# Substitutions in a minibinder against a phage gp6-like head-tail connector protein

The target was a phage gp6-like head-tail connector protein.

Target sequence: MSDLLNKVKANLILEHNEDDELLERLILAALSYAESYQHLSSKYYSEHEMPPTTEQAVIMLASNFYESRDGSTGGFFADNVNASKQVWETVNLLLRLDRRWQV

Starting binder sequence: SERERLERAFFKKGREWGYLTGKRNPSRADRRRARELYRELEKLAAQLGISQQTMRLFLSTLRRLYRAAQ

The two are predicted to dock like this:
Amino acid sequence: MSDLLNKVKANLILEHNEDDELLERLILAALSYAESYQHLSSKYYSEHEMPPTTEQAVIMLASNFYESRDGSTGGFFADNVNASKQVWETVNLLLRLDRRWQV
Amino acid sequence: SERERLERAFFKKGREWGYLTGKRNPSRADRRRARELYRELEKLAAQLGISQQTMRLFLSTLRRLYRAAQ
């Protein structure tokens, strides 16, 4: 937990600890999304090593959740939607990369 | 399905591109292959409906991760 927390804070360039508890909850949400997307059991990554690409996706997604909770100014809705869409699309590509193809 | 084949090709070539461009000392052949791969990835992304902006973020992420692993 603290390792991912530090990585998310580094990604956000966050220099304080005031939101550590919130960030931990957002990281858990991002992990749950990743596990569901990859068709894994709940809390799979609490017991198994996370591939680097999946870890990066989790970091990106948790960071996006954190920045989105601040609320956007109403005048920039289209810009905020496009940025969030790009992050979600990239996250899904990274998560899909680690999903195995069975033939 | 055709989409699944395109997706597999995109991910395979994306991994290779990330590996080649992430090497600390890529050879001339590595750089030539990476340029070829990038052109192919652009075509595959277009066929899959992946925007160029998203493709570039995805690929730069892979390159960075491969570079860090070395």

All structures and binding effects described here were predicted by computation, and none was measured.

## 1. Positions 54 and 65

The predicted outcome of changing the binder's T to S at position 54 and L to F at position 65 was a large loss of binding. In helix 3, T54 had hydrogen-bonded to target E89, and L65 had rested against target T53 and Q56. The mutant could not be placed reliably on the target, so neither substitution could be singled out. The starting design remained the baseline.

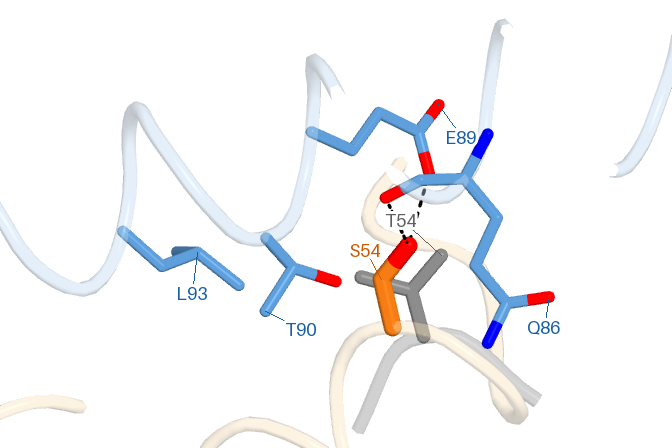
T to S at position 54, with the old side chain in gray, the new one in orange and target Q86, E89, T90 and L93 in blue. Dashes in these pictures mark polar contacts in a single prediction; the text follows the consensus of the predictions, so the two can differ.

## 2. Positions 7, 11 and 65

Together, E to K at position 7, F to E at position 11 and L to N at position 65 pushed predicted binding downward. Binder E7 had formed a salt bridge with target R96, while F11 had covered target L93, R96 and L97. No dependable pose emerged, but charge repulsion and lost hydrophobic surface were plausible causes. None of the substitutions was kept.

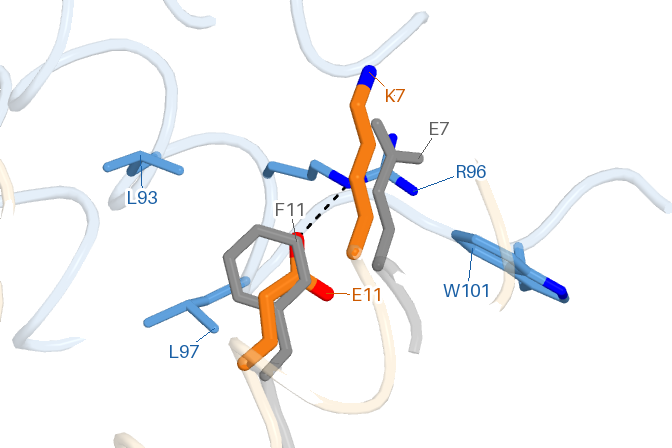
F to E at position 11 and E to K at position 7, with target L93, R96, L97 and W101.

## 3. Position 61

With T to I at position 61, computed affinity was higher than that of the baseline. In helix 3, T61 had contacted target L94, whereas I61 also reached Q56 and M60. The larger nonpolar side chain probably filled this site better, although binder L62 lost contact with target L97. This mutant became the baseline.

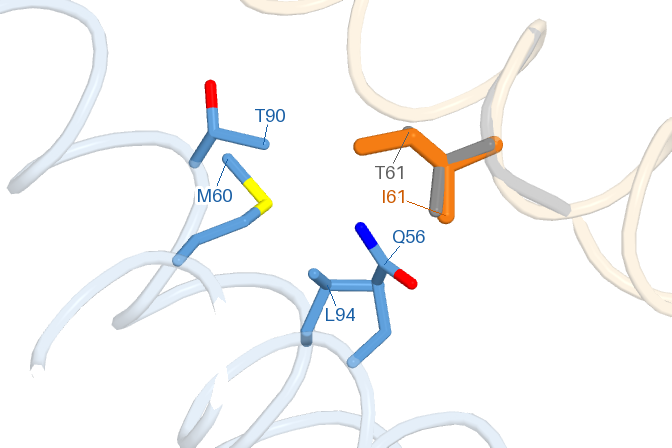
T to I at position 61, with target Q56, M60, T90 and L94.

## 4. Positions 4, 15 and 61

According to the prediction, E to D at position 4, R to N at position 15 and I to F at position 61 made the binder much worse at holding the target. Binder E4 had made no stable contact, R15 had lain against target L97, and I61 had spanned target Q56, M60 and L94. An aromatic ring may have been too bulky there, but the mutant gave no reliable pose to show this. It was discarded.

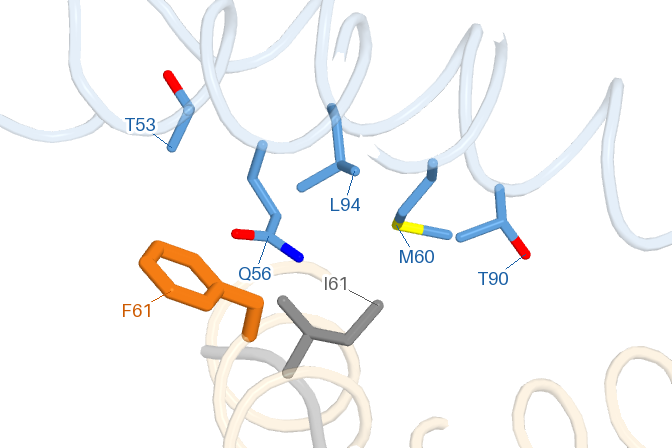
I to F at position 61, with target T53, Q56, M60, T90 and L94.

## 5. Positions 3 and 26

The modelled outcome of R to E at position 3 and P to A at position 26 was improved engagement. In helix 1, R3 had sat near the similarly charged target R96. E3 made no persistent contact, nor did either residue at loop position 26, while binder F58 and L62 gained packing against target L97. Relief of repulsion was a plausible explanation, although the substitutions were not tested separately. Both were carried forward.

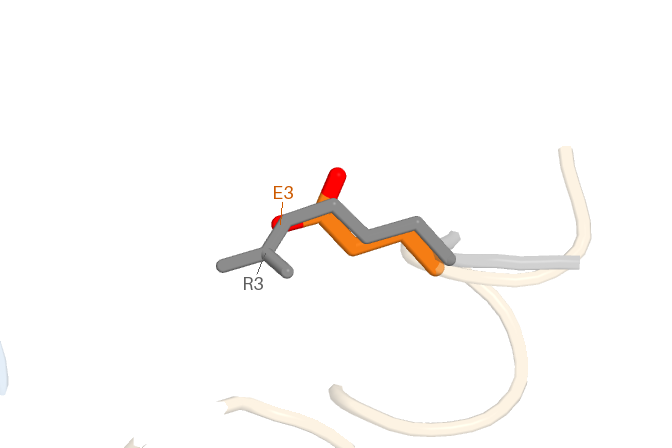
R to E at position 3, with no target residue near enough to be drawn.

## 6. Positions 10 and 65

In essence, F to Y at position 10 and L to A at position 65 left predicted binding where it was. Binder F10 had packed against target L93, and L65 against target P52 and T53, but their replacements only grazed these residues. Binder F11 and I61 also lost contact with target L97 and M60, respectively. A new hydrogen bond from binder R15 to the target L97 backbone may have compensated. The baseline was retained.

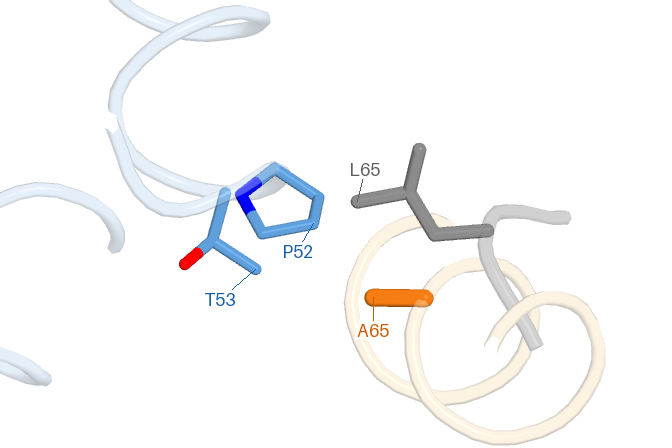
L to A at position 65, with target P52 and T53.

## 7. Positions 11, 46 and 60

The mutant with F to K at position 11, A to E at position 46 and S to Q at position 60 had far lower computed affinity than the baseline. Of the replaced residues, only F11 had steadily touched the target, at L93, R96 and L97. Losing its ring may have been costly in this background, but without a trustworthy pose the cause stayed unresolved. The mutant was set aside.

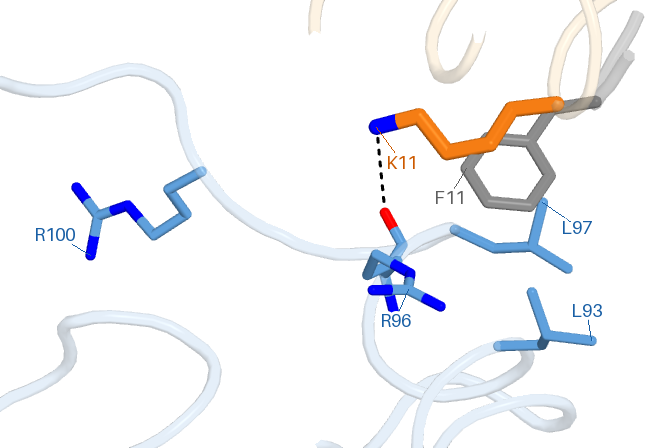
F to K at position 11, with target L93, R96, L97 and R100.

## 8. Position 53

According to the prediction, Q to M at position 53 made the binder about equally good at holding the target. In helix 3, Q53 had only brushed target Q86, whereas M53 packed against it and made a backbone hydrogen bond to it. The closer contact brought no evident benefit, and Q53 was kept.

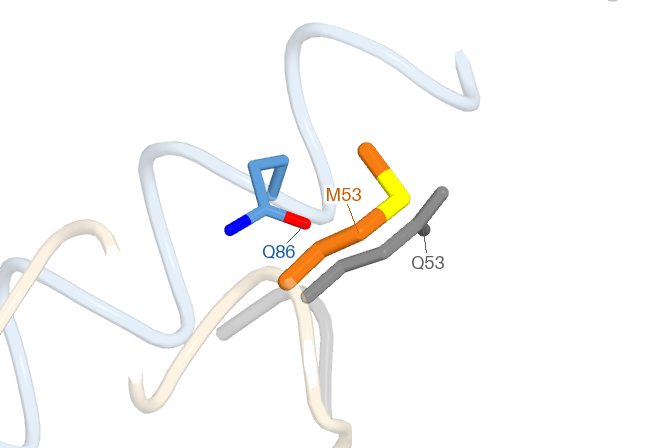
Q to M at position 53, with target Q86.

## 9. Position 7

The predicted outcome of E to L at position 7 was an improvement in binding. Leucine gave up the salt bridge to target R96 but still lay against that residue and also reached target W101. Nonpolar packing apparently outweighed both the lost charge pair and the loss of contact between binder L62 and target L97. L7 entered the baseline.

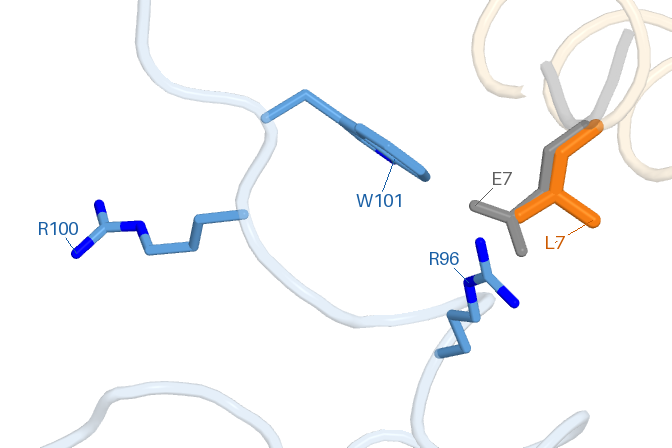
E to L at position 7, with target R96, R100 and W101.

## 10. Position 58

Changing F to Y at position 58 pushed modelled binding sharply downward. In helix 3, F58 had covered target L93, L94 and L97, but Y58 no longer reached L97. With the neighbouring binder residues unchanged, the added hydroxyl may have been hard to accommodate on this leucine patch. The substitution was not adopted.

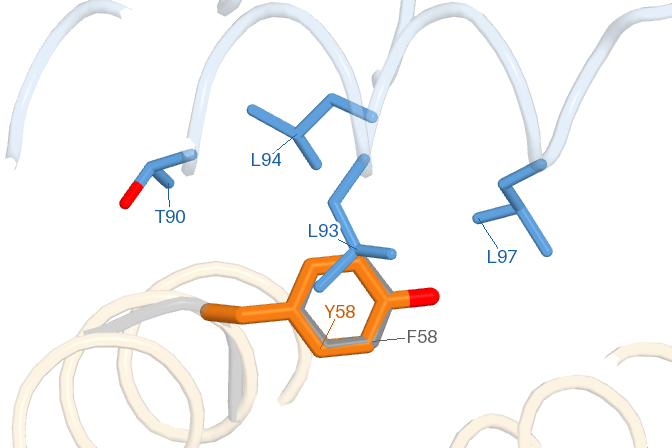
F to Y at position 58, with target T90, L93, L94 and L97.

## 11. Position 11

With F to Y at position 11, computed affinity was far lower than that of the baseline. Y11 kept the packing against target L93, R96 and L97 and added a hydrogen bond to the L93 backbone. However, both it and binder L7 lost contact with target W101, suggesting that satisfying the hydroxyl disturbed helix 1 packing. The baseline stood.

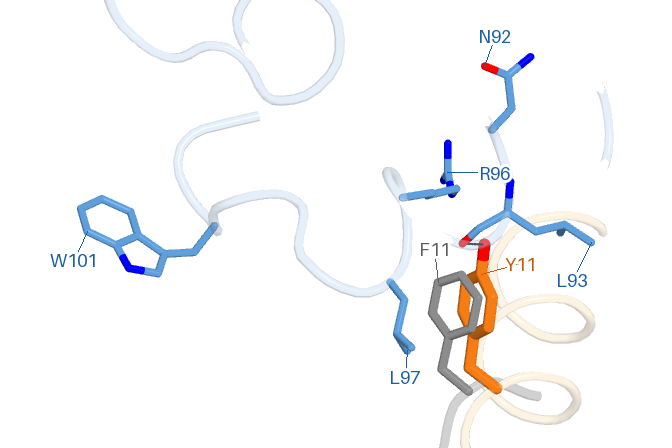
F to Y at position 11, with target N92, L93, R96, L97 and W101.

## 12. Positions 11 and 58

According to the prediction, F to K at position 11 with F to Y at position 58 made the binder better at holding the target. K11 gave up the ring's contacts with target L93, R96 and W101, but lay along L97 and hydrogen-bonded to its backbone. Y58 kept target L93, L94 and L97. Binder L7 and F10 also gained contact with L97, and binder R15 formed a salt bridge with target D98.

Because Y58 alone had been strongly unfavorable on the same baseline, its effect depended on position 11. Flexible lysine may have left room for the hydroxyl that phenylalanine did not. The pair was carried forward.

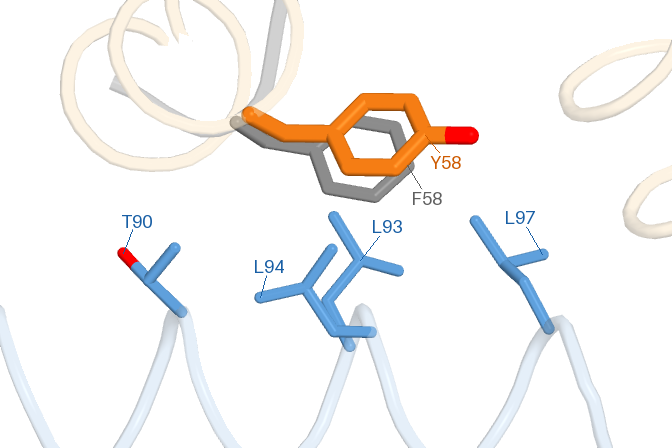
F to Y at position 58, with target T90, L93, L94 and L97.

## 13. Positions 4 and 51

The computed outcome of E to P at position 4 and S to D at position 51 was a large loss of binding. Binder E4 had lightly touched target W101 and V103, while P4 made no lasting contact. Loop residue S51 had grazed target E89, and D51 placed a negative charge beside it. Binder K11 also replaced R15 as the partner of target D98. Repulsion, distortion of helix 1 by proline or both could have been responsible. Neither substitution was kept.

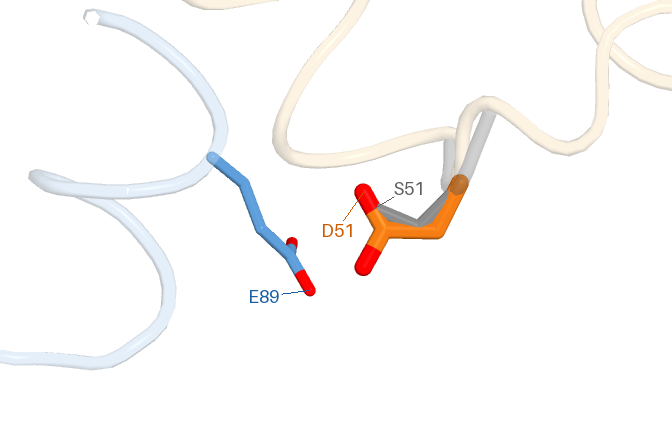
S to D at position 51, with target E89.

## 14. Position 7

Changing L to E at position 7 pushed predicted binding downward. E7 formed salt bridges with target R96 and R99 and still touched L97, but lost the leucine's packing against R96 and W101. Binder L65 also lost contact with target P52 and T53. As in mutant 9, packing seemed to be worth more than charge pairing, and L7 was retained.

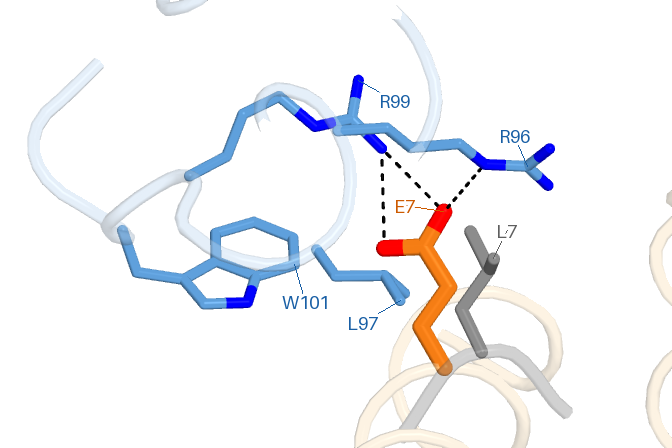
L to E at position 7, with target R96, L97, R99 and W101.

## 15. Position 24

With R to K at position 24, modelled affinity was about the same as that of the baseline. This loop position kept its charge and had no stable target contact before or after. Binder L7 lost contact with target W101, for no evident reason and at no clear cost. The baseline was unchanged.

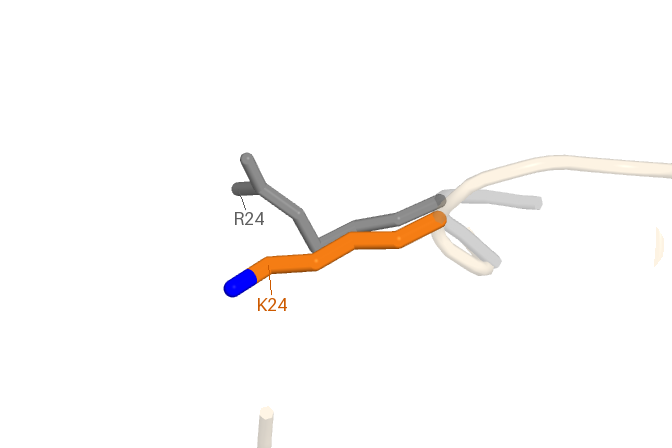
R to K at position 24, with no target residue near enough to be drawn.

## 16. Positions 7, 15 and 57

According to the prediction, L to E at position 7, R to H at position 15 and L to S at position 57 made the binder better at holding the target. E7 lost target W101 but kept packing against R96 and L97 and formed salt bridges with R96 and R99. H15 only brushed target T53, and binder K11 took over the salt bridge to target D98. S57 kept the leucine's contact with target T90 and added a hydrogen bond to it. Binder L48 gained a backbone hydrogen bond to target R96, and binder Q53 a hydrogen bond to target Q86.

Since E7 alone had been unfavorable, the gain presumably required H15, S57 or both. All three substitutions were kept.

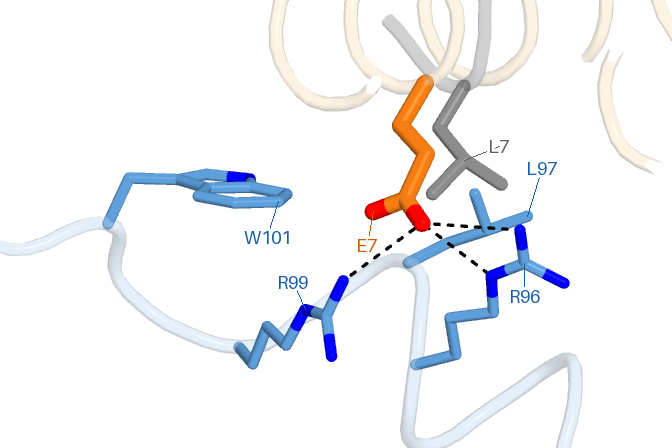
L to E at position 7, with target R96, L97, R99 and W101.

## Final design

Mutant 16 was the best design overall, with a confidently modelled interface and far better predicted binding than the start. It differed from the start by E3, K11, H15, A26, S57, Y58 and I61, position 7 having returned to glutamate.

Final binder sequence: SEEERLERAFKKKGHEWGYLTGKRNASRADRRRARELYRELEKLAAQLGISQQTMRSYLSILRRLYRAAQ

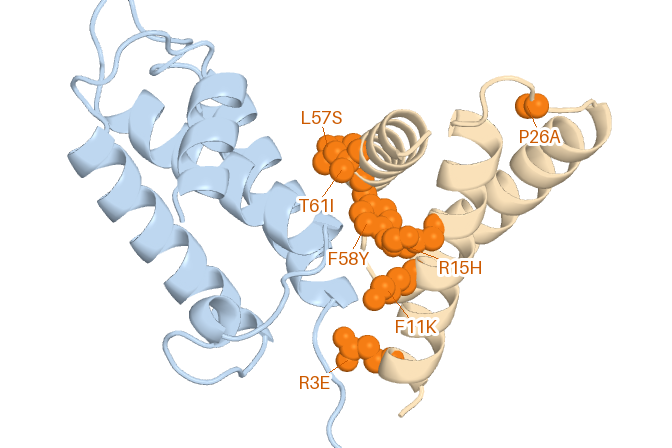
The final complex, with the target in pale blue, the binder in pale orange and the side chains that differ from the start as orange spheres.

## What the predictions favored

The predictions favored hydrophobic coverage of target L93, L94 and L97, supplied by binder F10, I50, an aromatic residue at position 58 and an isoleucine at position 61 that also reached target M60. Around this core they favored complementary charge, with binder E3 and E7 ultimately facing target R96 and R99, and binder K11 facing target D98. Polar binder residues Q53, T54 and S57 hydrogen-bonded along target Q86, E89 and T90.

Some preferences depended on context. At binder position 7, leucine outperformed glutamate whenever it was the only difference, and Y58 was favored only alongside K11. The predictions disfavored replacing either F11 or F58 alone with tyrosine. Less certainly, because they came in combinations, the other features to avoid were positive charge near target R96, negative charge near target E89, proline in binder helix 1 and bulky rings at binder positions 61 and 65.